# Nanobody variants against ribosomal protein uS15

The target is small ribosomal subunit protein uS15 from Borreliella burgdorferi.

Target sequence: MIDKKQKQKIVSEFGKNESDTGSVGVQIALITGRIKYLTEHLKINKKDHSSKRGLLKLVGQRRSLLRYYQKKDLEAYRMLISKLGLRK

Starting nanobody, numbered sequentially rather than by an antibody scheme: EVQLVESGGGLVQPGGSLTLSCAASGFTISNYLLAWYRQAPGKKRELVAYILNEAVAMYMKSVKGRFTISRDNAKNSVYLQMNSLRAEDTAVYYCAALSLPPPFDRWGQGTLVTVSS

Backbone model:
């Protein structure tokens, strides 16, 4: 789970300003954080099928946003995937 | 080069069947969680089914009982058998492989399934 401090840090780093919670880059960064959280959770709770399903849903949602962002602004997309350590 | 390539899409009448195939090259699927997603025009990409190993598979509610996901590690492939197809199943279907320590997700380019009279 992303707590309030972690969410604000993501908004500051990836948003246009500290209150920019709706931009595509921020959404992708927030989803990536949730994916990381769920991954660590599942290392401990291997039988939690609900969380595994949630993780896979987030992966699909992130893929949709990444494709949109890539089409909208290729350079911003490249910077974002580099910052997040994501595959091209 | 690492690739996932989907095939088997096409036009089919309601009530019909299709088998989608996804072949992997440049990596071995045996240590991956494999999934099928679909995306209809104007909608977000949604999880359809996933498979952990040959015995453990999970499905979204709307396809349970109609679709079957399977994997063949020897052929480095994953399949989606789609039966009793409905108009709402019309979408581009994507194969995905997920490595768990993340976040290494690999995607195919998609295969179109159209269910129409």
């Amino acid at each position: 789970m992303i707590d309030k401090k972690q969410k604000q840090k993501i908004v500051s780093e990836f948003g246009k300003n500290e209150s920019d919670t709706g931009s595509v880059g921020v959404q992708i960064a927030l989803i990536t954080g949730r994916i990381k959280y769920l991954t660590e959770h599942l290392k401990i709770n291997k039988k939690d099928h609900s969380s595994k399903r949630g993780l896979l849903k987030l992966v699909g949602q992130r893929r949709s946003l990444l494709r949109y962002y890539q089409k909208k602004d290729l350079e911003a997309y490249r910077m974002l995937i580099s910052k997040l350590g994501l595959r091209k | 080069e690492v690739q996932l390539v989907e095939s088997g899409g096409g036009l089919v009448q309601p009530g019909g069947s299709l088998t989608l195939s996804c072949a992997a090259s440049g990596f071995t699927i045996s240590n991956y969680l494999l999934a099928w997603y679909r995306q209809a025009p104007g909608k977000k990409r949604e999880l359809v089914a996933y498979i952990l190993n040959e015995a453990v598979a999970m499905y979204m509610k709307s396809v349970k009982g109609r679709f079957t996901i399977s994997r063949d590690n020897a052929k480095n492939s994953v399949y989606l058998q789609m039966n009793s197809l409905r108009a709402e199943d019309t979408a581009v279907y994507y194969c995905a492989a997920l490595s768990l320590p993340p976040p290494f997700d690999r995607w195919g380019q998609g295969t179109l399934v159209t269910v129409s009279s």

All structures and outcomes here are computed predictions, with no binding measurements behind them.

## Candidate 1: L100M

L100, in the nanobody's CDR3 loop, grazes target T39 and L55. With methionine here, predicted affinity decreases sharply, and the nanobody has no reliable placement on the target. Both side chains are hydrophobic, so leucine's branched shape may matter. The starting design remains the template, the best design so far and the basis for the next candidate.

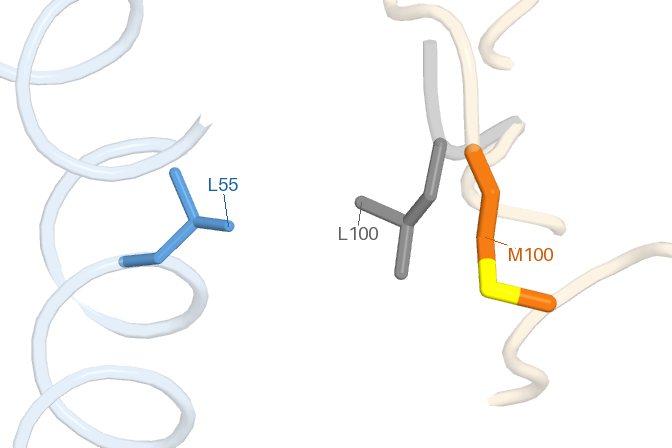
L100M overlaid on the earlier pose, with the old side chain gray, the new one orange and target L55 blue. Only one of the repeated predictions is pictured each time, with dashes for its possible hydrogen bonds; the text counts only contacts that most of the models share.

## Candidate 2: M58V/L98W

M58 in CDR2 lightly contacts target H49, while L98 in CDR3 rests against target V59. The modelled interaction gets much weaker, leaving no trustworthy pose. Tryptophan may be too bulky to lie against the target helix, but its effect cannot be separated from valine's. Neither replacement is kept.

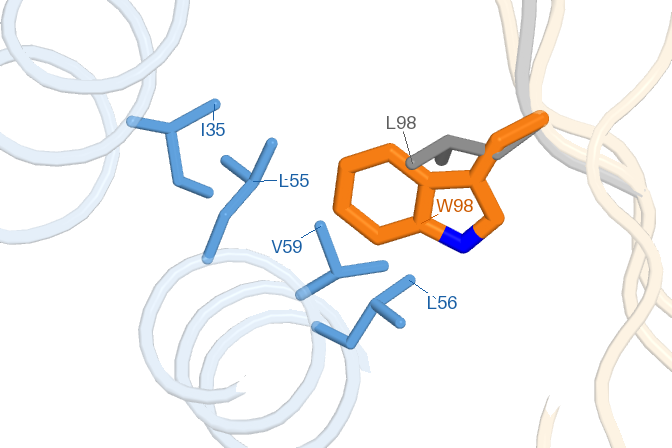
L98W superimposed on the earlier pose, near target I35, L55, L56 and V59.

## Candidate 3: Y50W

The ring of Y50 in CDR2 lies against target K52 and L56, and tryptophan enlarges it. This candidate is predicted to bind worse and is set aside. Its placement is uncertain, but one plausible reading is that the site fits tyrosine more closely than it fits a wider aromatic group.

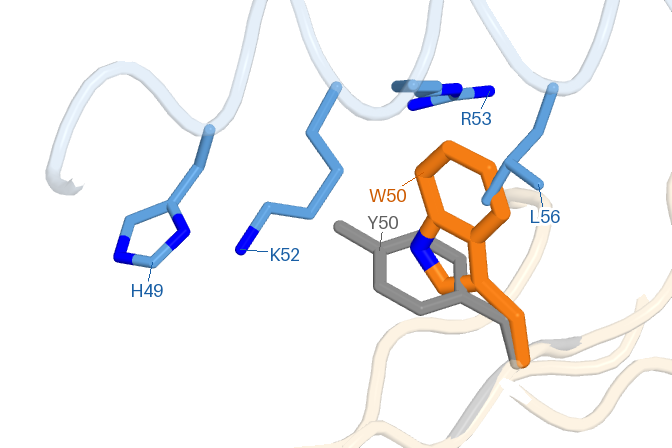
Y50W overlaid on the earlier pose, with target H49, K52, R53 and L56.

## Candidate 4: P102K

P102 in CDR3 has no consistent contact with the target. Exchanging this rigid residue for a flexible, positive lysine leaves predicted affinity essentially unchanged. Lysine finds no lasting partner either, although nanobody F104 now meets target R87. The position probably tolerates the change because it contributes little to the interface. The template keeps proline.

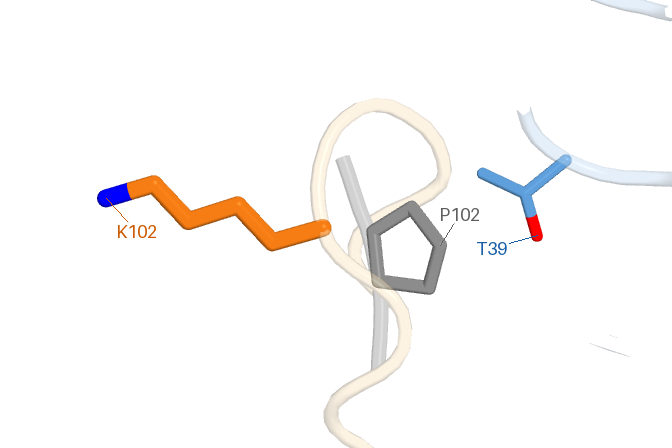
P102K shown with target T39.

## Candidate 5: L100Q

Polar glutamine replaces CDR3's L100, which brushes target T39 and L55. The modelled interface deteriorates, and no dependable pose emerges. An amide needs hydrogen-bond partners that a leucine side chain on the target cannot offer. Polarity would not explain the methionine result, however, so shape probably counts too. L100 stays.

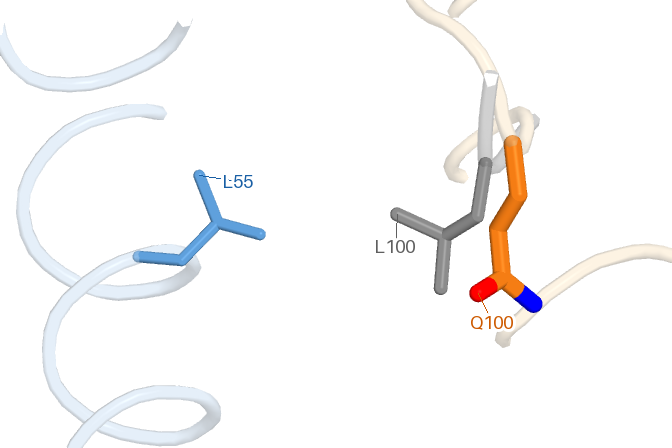
L100Q placed on the earlier pose beside target L55.

## Candidate 6: M58N/F104L

M58 in CDR2 has only a glancing contact with target H49, and F104 in CDR3 has no regular partner. Together, these replacements are predicted to strengthen binding, and the candidate becomes the template.

Nanobody N58 hydrogen-bonds to target R53, L104 lies against target R87, and Y50 gains a contact with target R53. Arginine offers both a hydrogen-bonding tip and a hydrocarbon stem, which may explain why an amide suits one site and leucine the other. Neither replacement is tested alone, so the credit belongs to the pair.

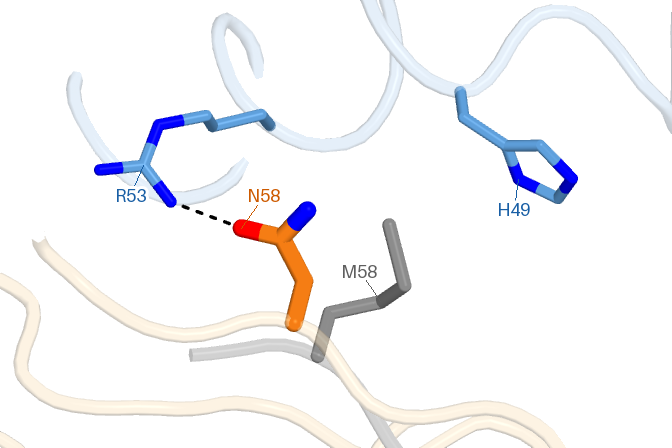
M58N shown with target H49 and R53.

## Candidate 7: Y50L/L98K

In the new template, CDR2's Y50 contacts target K52, R53 and L56, while CDR3's L98 contacts target L55 and V59. The candidate is predicted to bind far worse and cannot be placed reliably. Losing the broad ring could be costly, as could putting a charge against hydrophobic residues on an already positive helix. Both replacements are dropped.

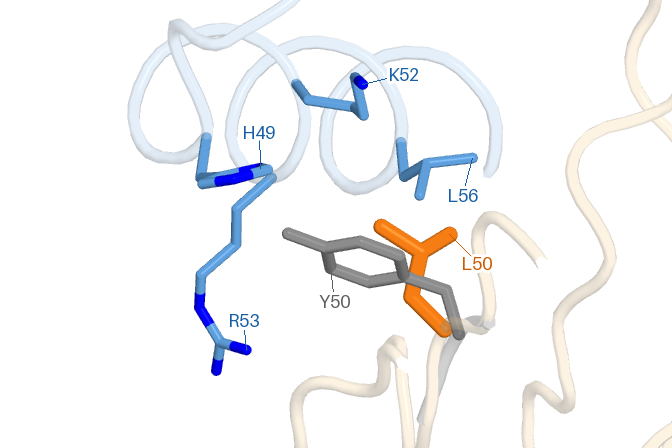
Y50L overlaid on the earlier pose, among target H49, K52, R53 and L56.

## Candidate 8: D105F

D105 in CDR3 touches target V59 and forms a salt bridge with target R62. With phenylalanine, the modelled interaction gets weaker. The ring still reaches V59, but the salt bridge disappears, which is the likeliest cost. Elsewhere, nanobody R45 gains target R63, while L98 and W107 lose target L55 and G60, respectively. The template retains aspartate.

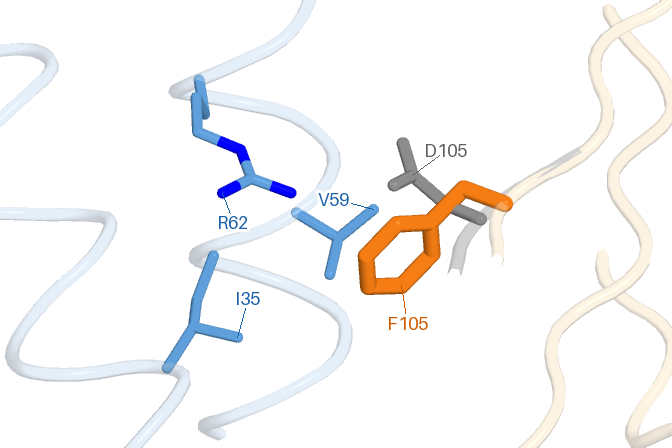
D105F shown with target I35, V59 and R62.

## Candidate 9: D105A

Alanine trims nanobody D105, the partner of target V59 and R62, to a methyl group. Predicted affinity decreases steeply, with no credible pose, and the replacement is discarded. Like phenylalanine, alanine lacks the charge, but it also offers less surface to V59, which may explain the larger loss.

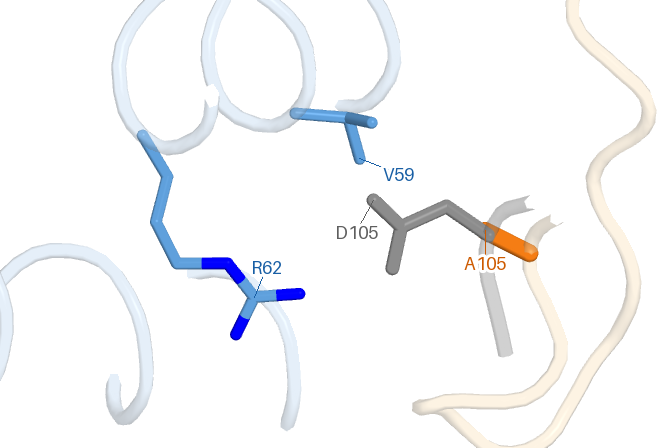
D105A superimposed on the earlier pose, beside target V59 and R62.

## Candidate 10: L100G

In the current template, CDR3's L100 sits against target T39 and L55. Glycine removes its side chain altogether. The modelled interface deteriorates severely, and the binding position becomes uncertain. Lost packing and a looser loop could both contribute. Leucine stays, having outperformed flexible, polar and minimal alternatives.

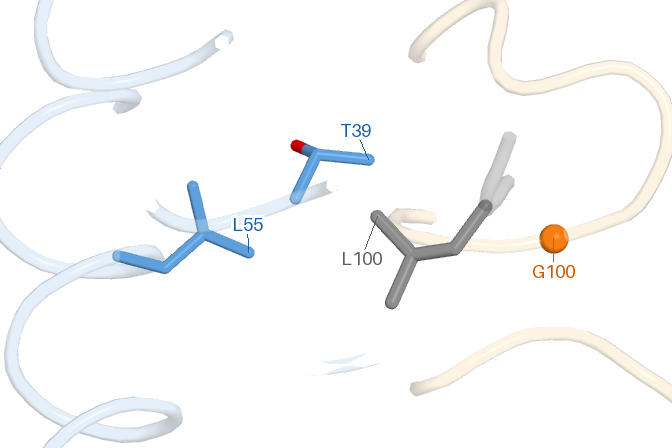
L100G placed on the earlier pose, with target T39 and L55.

## Candidate 11: P101L

P101 in CDR3 leans on target K43. Leucine here is predicted to weaken binding greatly and is not kept. There is no reliable pose to inspect, but proline's ring restricts the backbone and may hold the loop in a useful shape. A hydrophobic side chain alone would not reproduce that restraint.

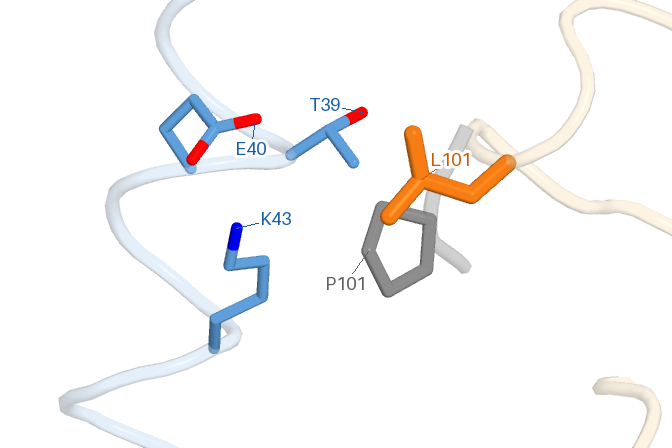
P101L overlaid on the earlier pose, near target T39, E40 and K43.

## Candidate 12: P103L

P103, also in CDR3, lies against target I35 and T39. With leucine, the modelled interface improves, and this candidate becomes the template.

L103 keeps target I35 and reaches target V59 in place of T39. Nanobody R45 gains target R63, while L98 and W107 lose target L55 and G60, respectively. Those same peripheral shifts accompany D105F, so the benefit more likely comes from leucine spanning two hydrophobic target residues.

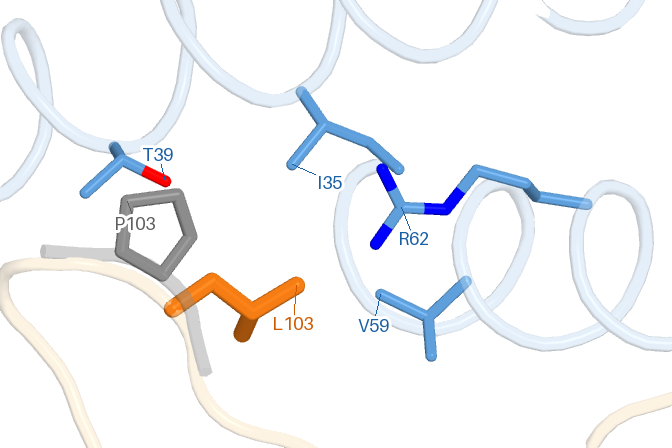
P103L shown with target I35, T39, V59 and R62.

## Candidate 13: P101R/L103N

Within CDR3, P101 contacts target K43, and L103 bridges target I35 and V59. The modelled interaction gets far weaker with this pair. The nanobody adopts a different pose, in which R101 meets the target's Y37 and N103 has no persistent partner. Losing loop restraint, hydrophobic packing or both may undo the original fit. The template is unchanged.

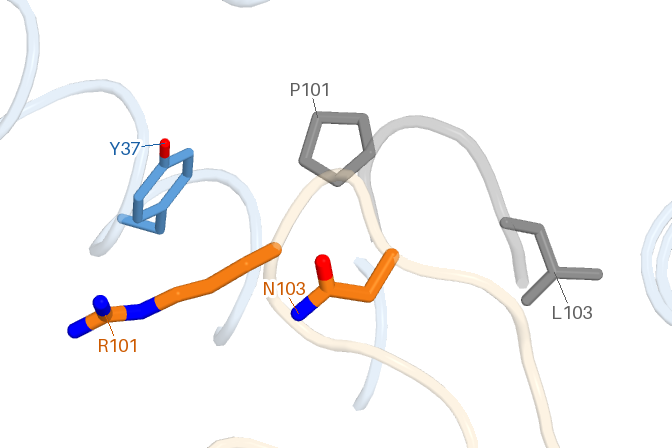
P101R/L103N near target Y37, with the earlier nanobody overlaid on the new pose.

## Candidate 14: P101M/R106Y

P101 rests on target K43, whereas R106, farther along CDR3, has no stable contact in this template. Predicted affinity decreases greatly, no convincing pose is found, and the pair is set aside. The resemblance to P101L suggests that losing proline is costly, although tyrosine's share remains unknown.

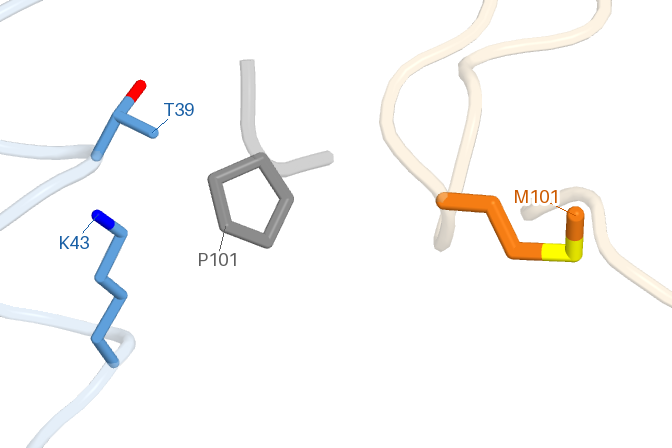
P101M superimposed on the earlier pose, with target T39 and K43.

## Candidate 15: D105S

Serine puts a small, neutral hydroxyl where nanobody D105 touches target V59 and pairs with target R62. The candidate is predicted to bind much worse, and its placement is unresolved. Aspartate stays. Since aromatic, small and polar replacements all fall short, the negative charge is probably what this site favors.

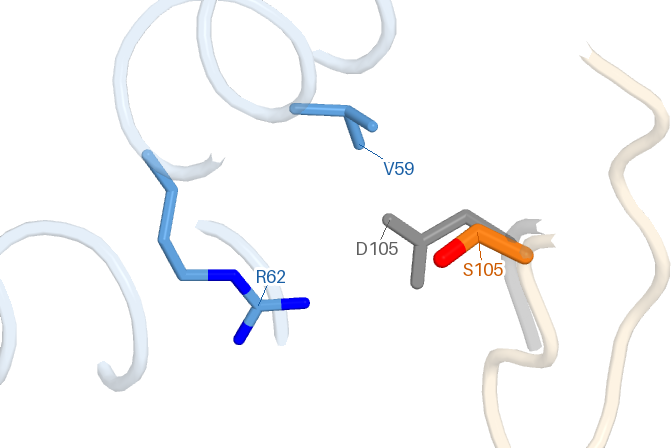
D105S placed on the earlier pose, next to target V59 and R62.

## Candidate 16: N58F

N58 in CDR2 hydrogen-bonds to target R53. With phenylalanine, the modelled interface deteriorates sharply and has no dependable geometry. The ring cannot make that hydrogen bond, and it may crowd a space that accommodates the starting design's more flexible methionine. The template keeps asparagine.

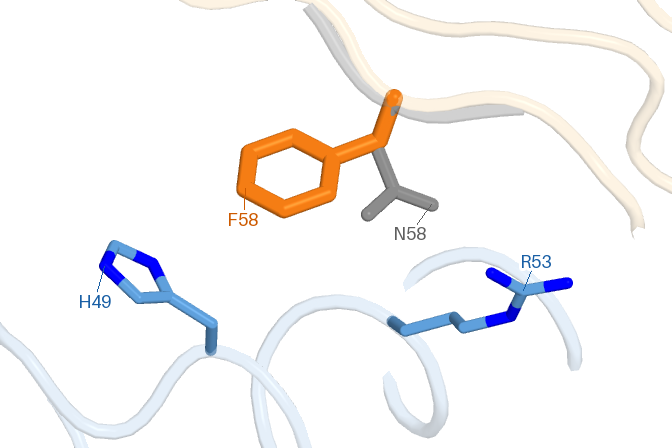
N58F overlaid on the earlier pose, beside target H49 and R53.

## Candidate 17: L52N

L52 in CDR2 only skims target K52. Asparagine, similar in size but polar, makes the modelled interaction stronger and is carried into the template.

N52 has no consistent target contact, although framework residue M60 now lies against target R53. A polar group may be more comfortable at this edge, or may let CDR2 settle differently. The contacts do not establish the cause.

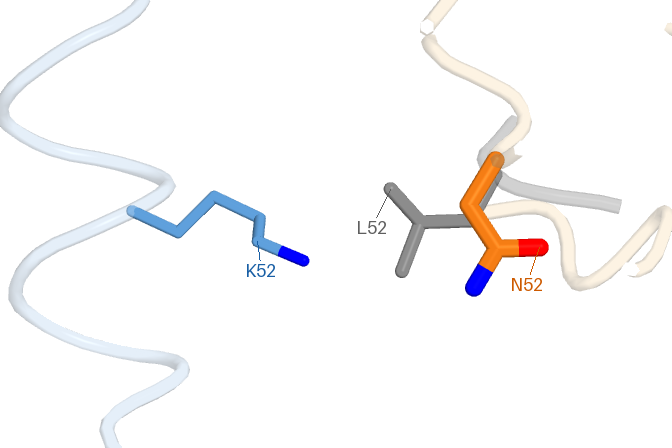
L52N shown with target K52.

## Candidate 18: L98Y

CDR3's L98 now sits against target L56 and V59. Tyrosine is predicted to weaken binding, so leucine stays. Y98 keeps both partners, but nanobody L100 loses target T39, and L103 loses target I35 and V59. The larger ring seems to displace the rest of the loop, showing how a replacement can preserve its own contacts at its neighbors' expense.

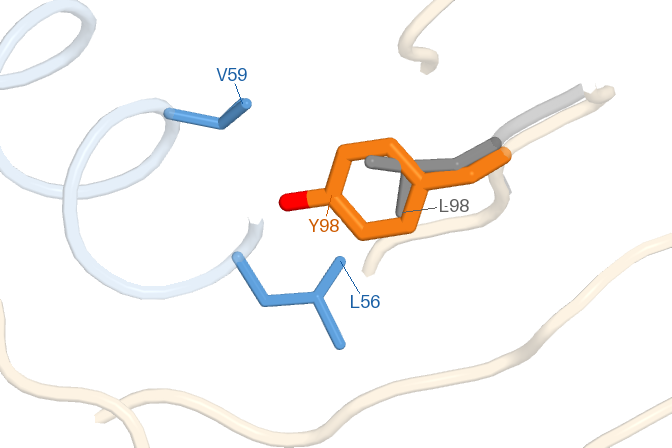
L98Y shown with target L56 and V59.

## Candidate 19: Y50H/L98D

Y50 in CDR2 and L98 in CDR3 both touch target L56, and L98 also meets target V59. This candidate is predicted to bind far worse, lacks a reliable pose and is dropped. Burying aspartate against hydrophobic side chains is probably expensive, and histidine offers a smaller, more polar ring, but the two effects are not separated.

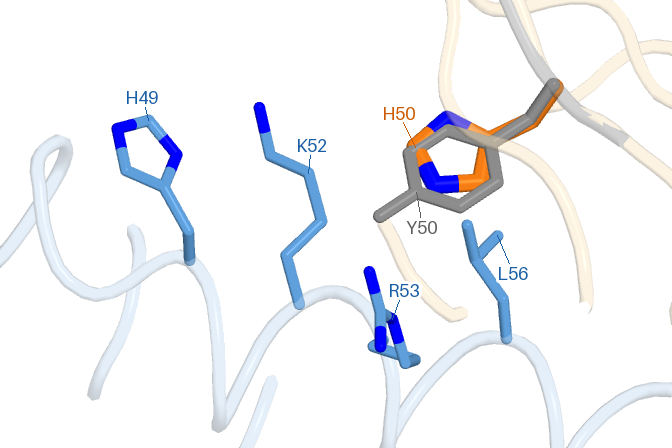
Y50H superimposed on the earlier pose, with target H49, K52, R53 and L56.

## The resulting design: L52N/M58N/P103L/F104L

Candidate 17 is the best overall. It is predicted to bind far better than the starting design, and its interface is modelled with moderate confidence.

Final sequence: EVQLVESGGGLVQPGGSLTLSCAASGFTISNYLLAWYRQAPGKKRELVAYINNEAVANYMKSVKGRFTISRDNAKNSVYLQMNSLRAEDTAVYYCAALSLPPLLDRWGQGTLVTVSS

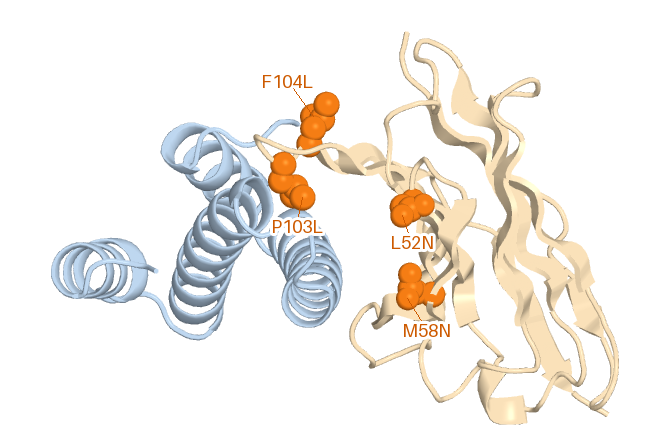
The whole final complex, with the target pale blue, the nanobody pale orange and the L52N/M58N/P103L/F104L side chains as orange spheres.

## What this target wants from a binder

The predictions favor closely fitted hydrophobic side chains over the target's helical patch of I35, L55, L56 and V59. Nanobody L33, Y37, L47, Y50 and L98 gather around target L56, whose backbone also hydrogen-bonds to nanobody Y37. In CDR3, leucine is preferred at 98, 100 and 103, and proline at 101 beside target K43.

Target arginines border this patch. The clearest preference is for nanobody D105 opposite R62, while nanobody M60, L104 and W107 lie against target R53, R87 and R63, respectively. In CDR2, the predictions favor asparagine at 52 and, together with L104, at 58, although N58's hydrogen bond is not evident in the final model.

They disfavor removing the charge at nanobody position 105, the proline at 101 or the leucine at 100, and placing bulkier rings at 50, 58 or 98. Charge at 98 also looks unfavorable, though it appears only in paired replacements.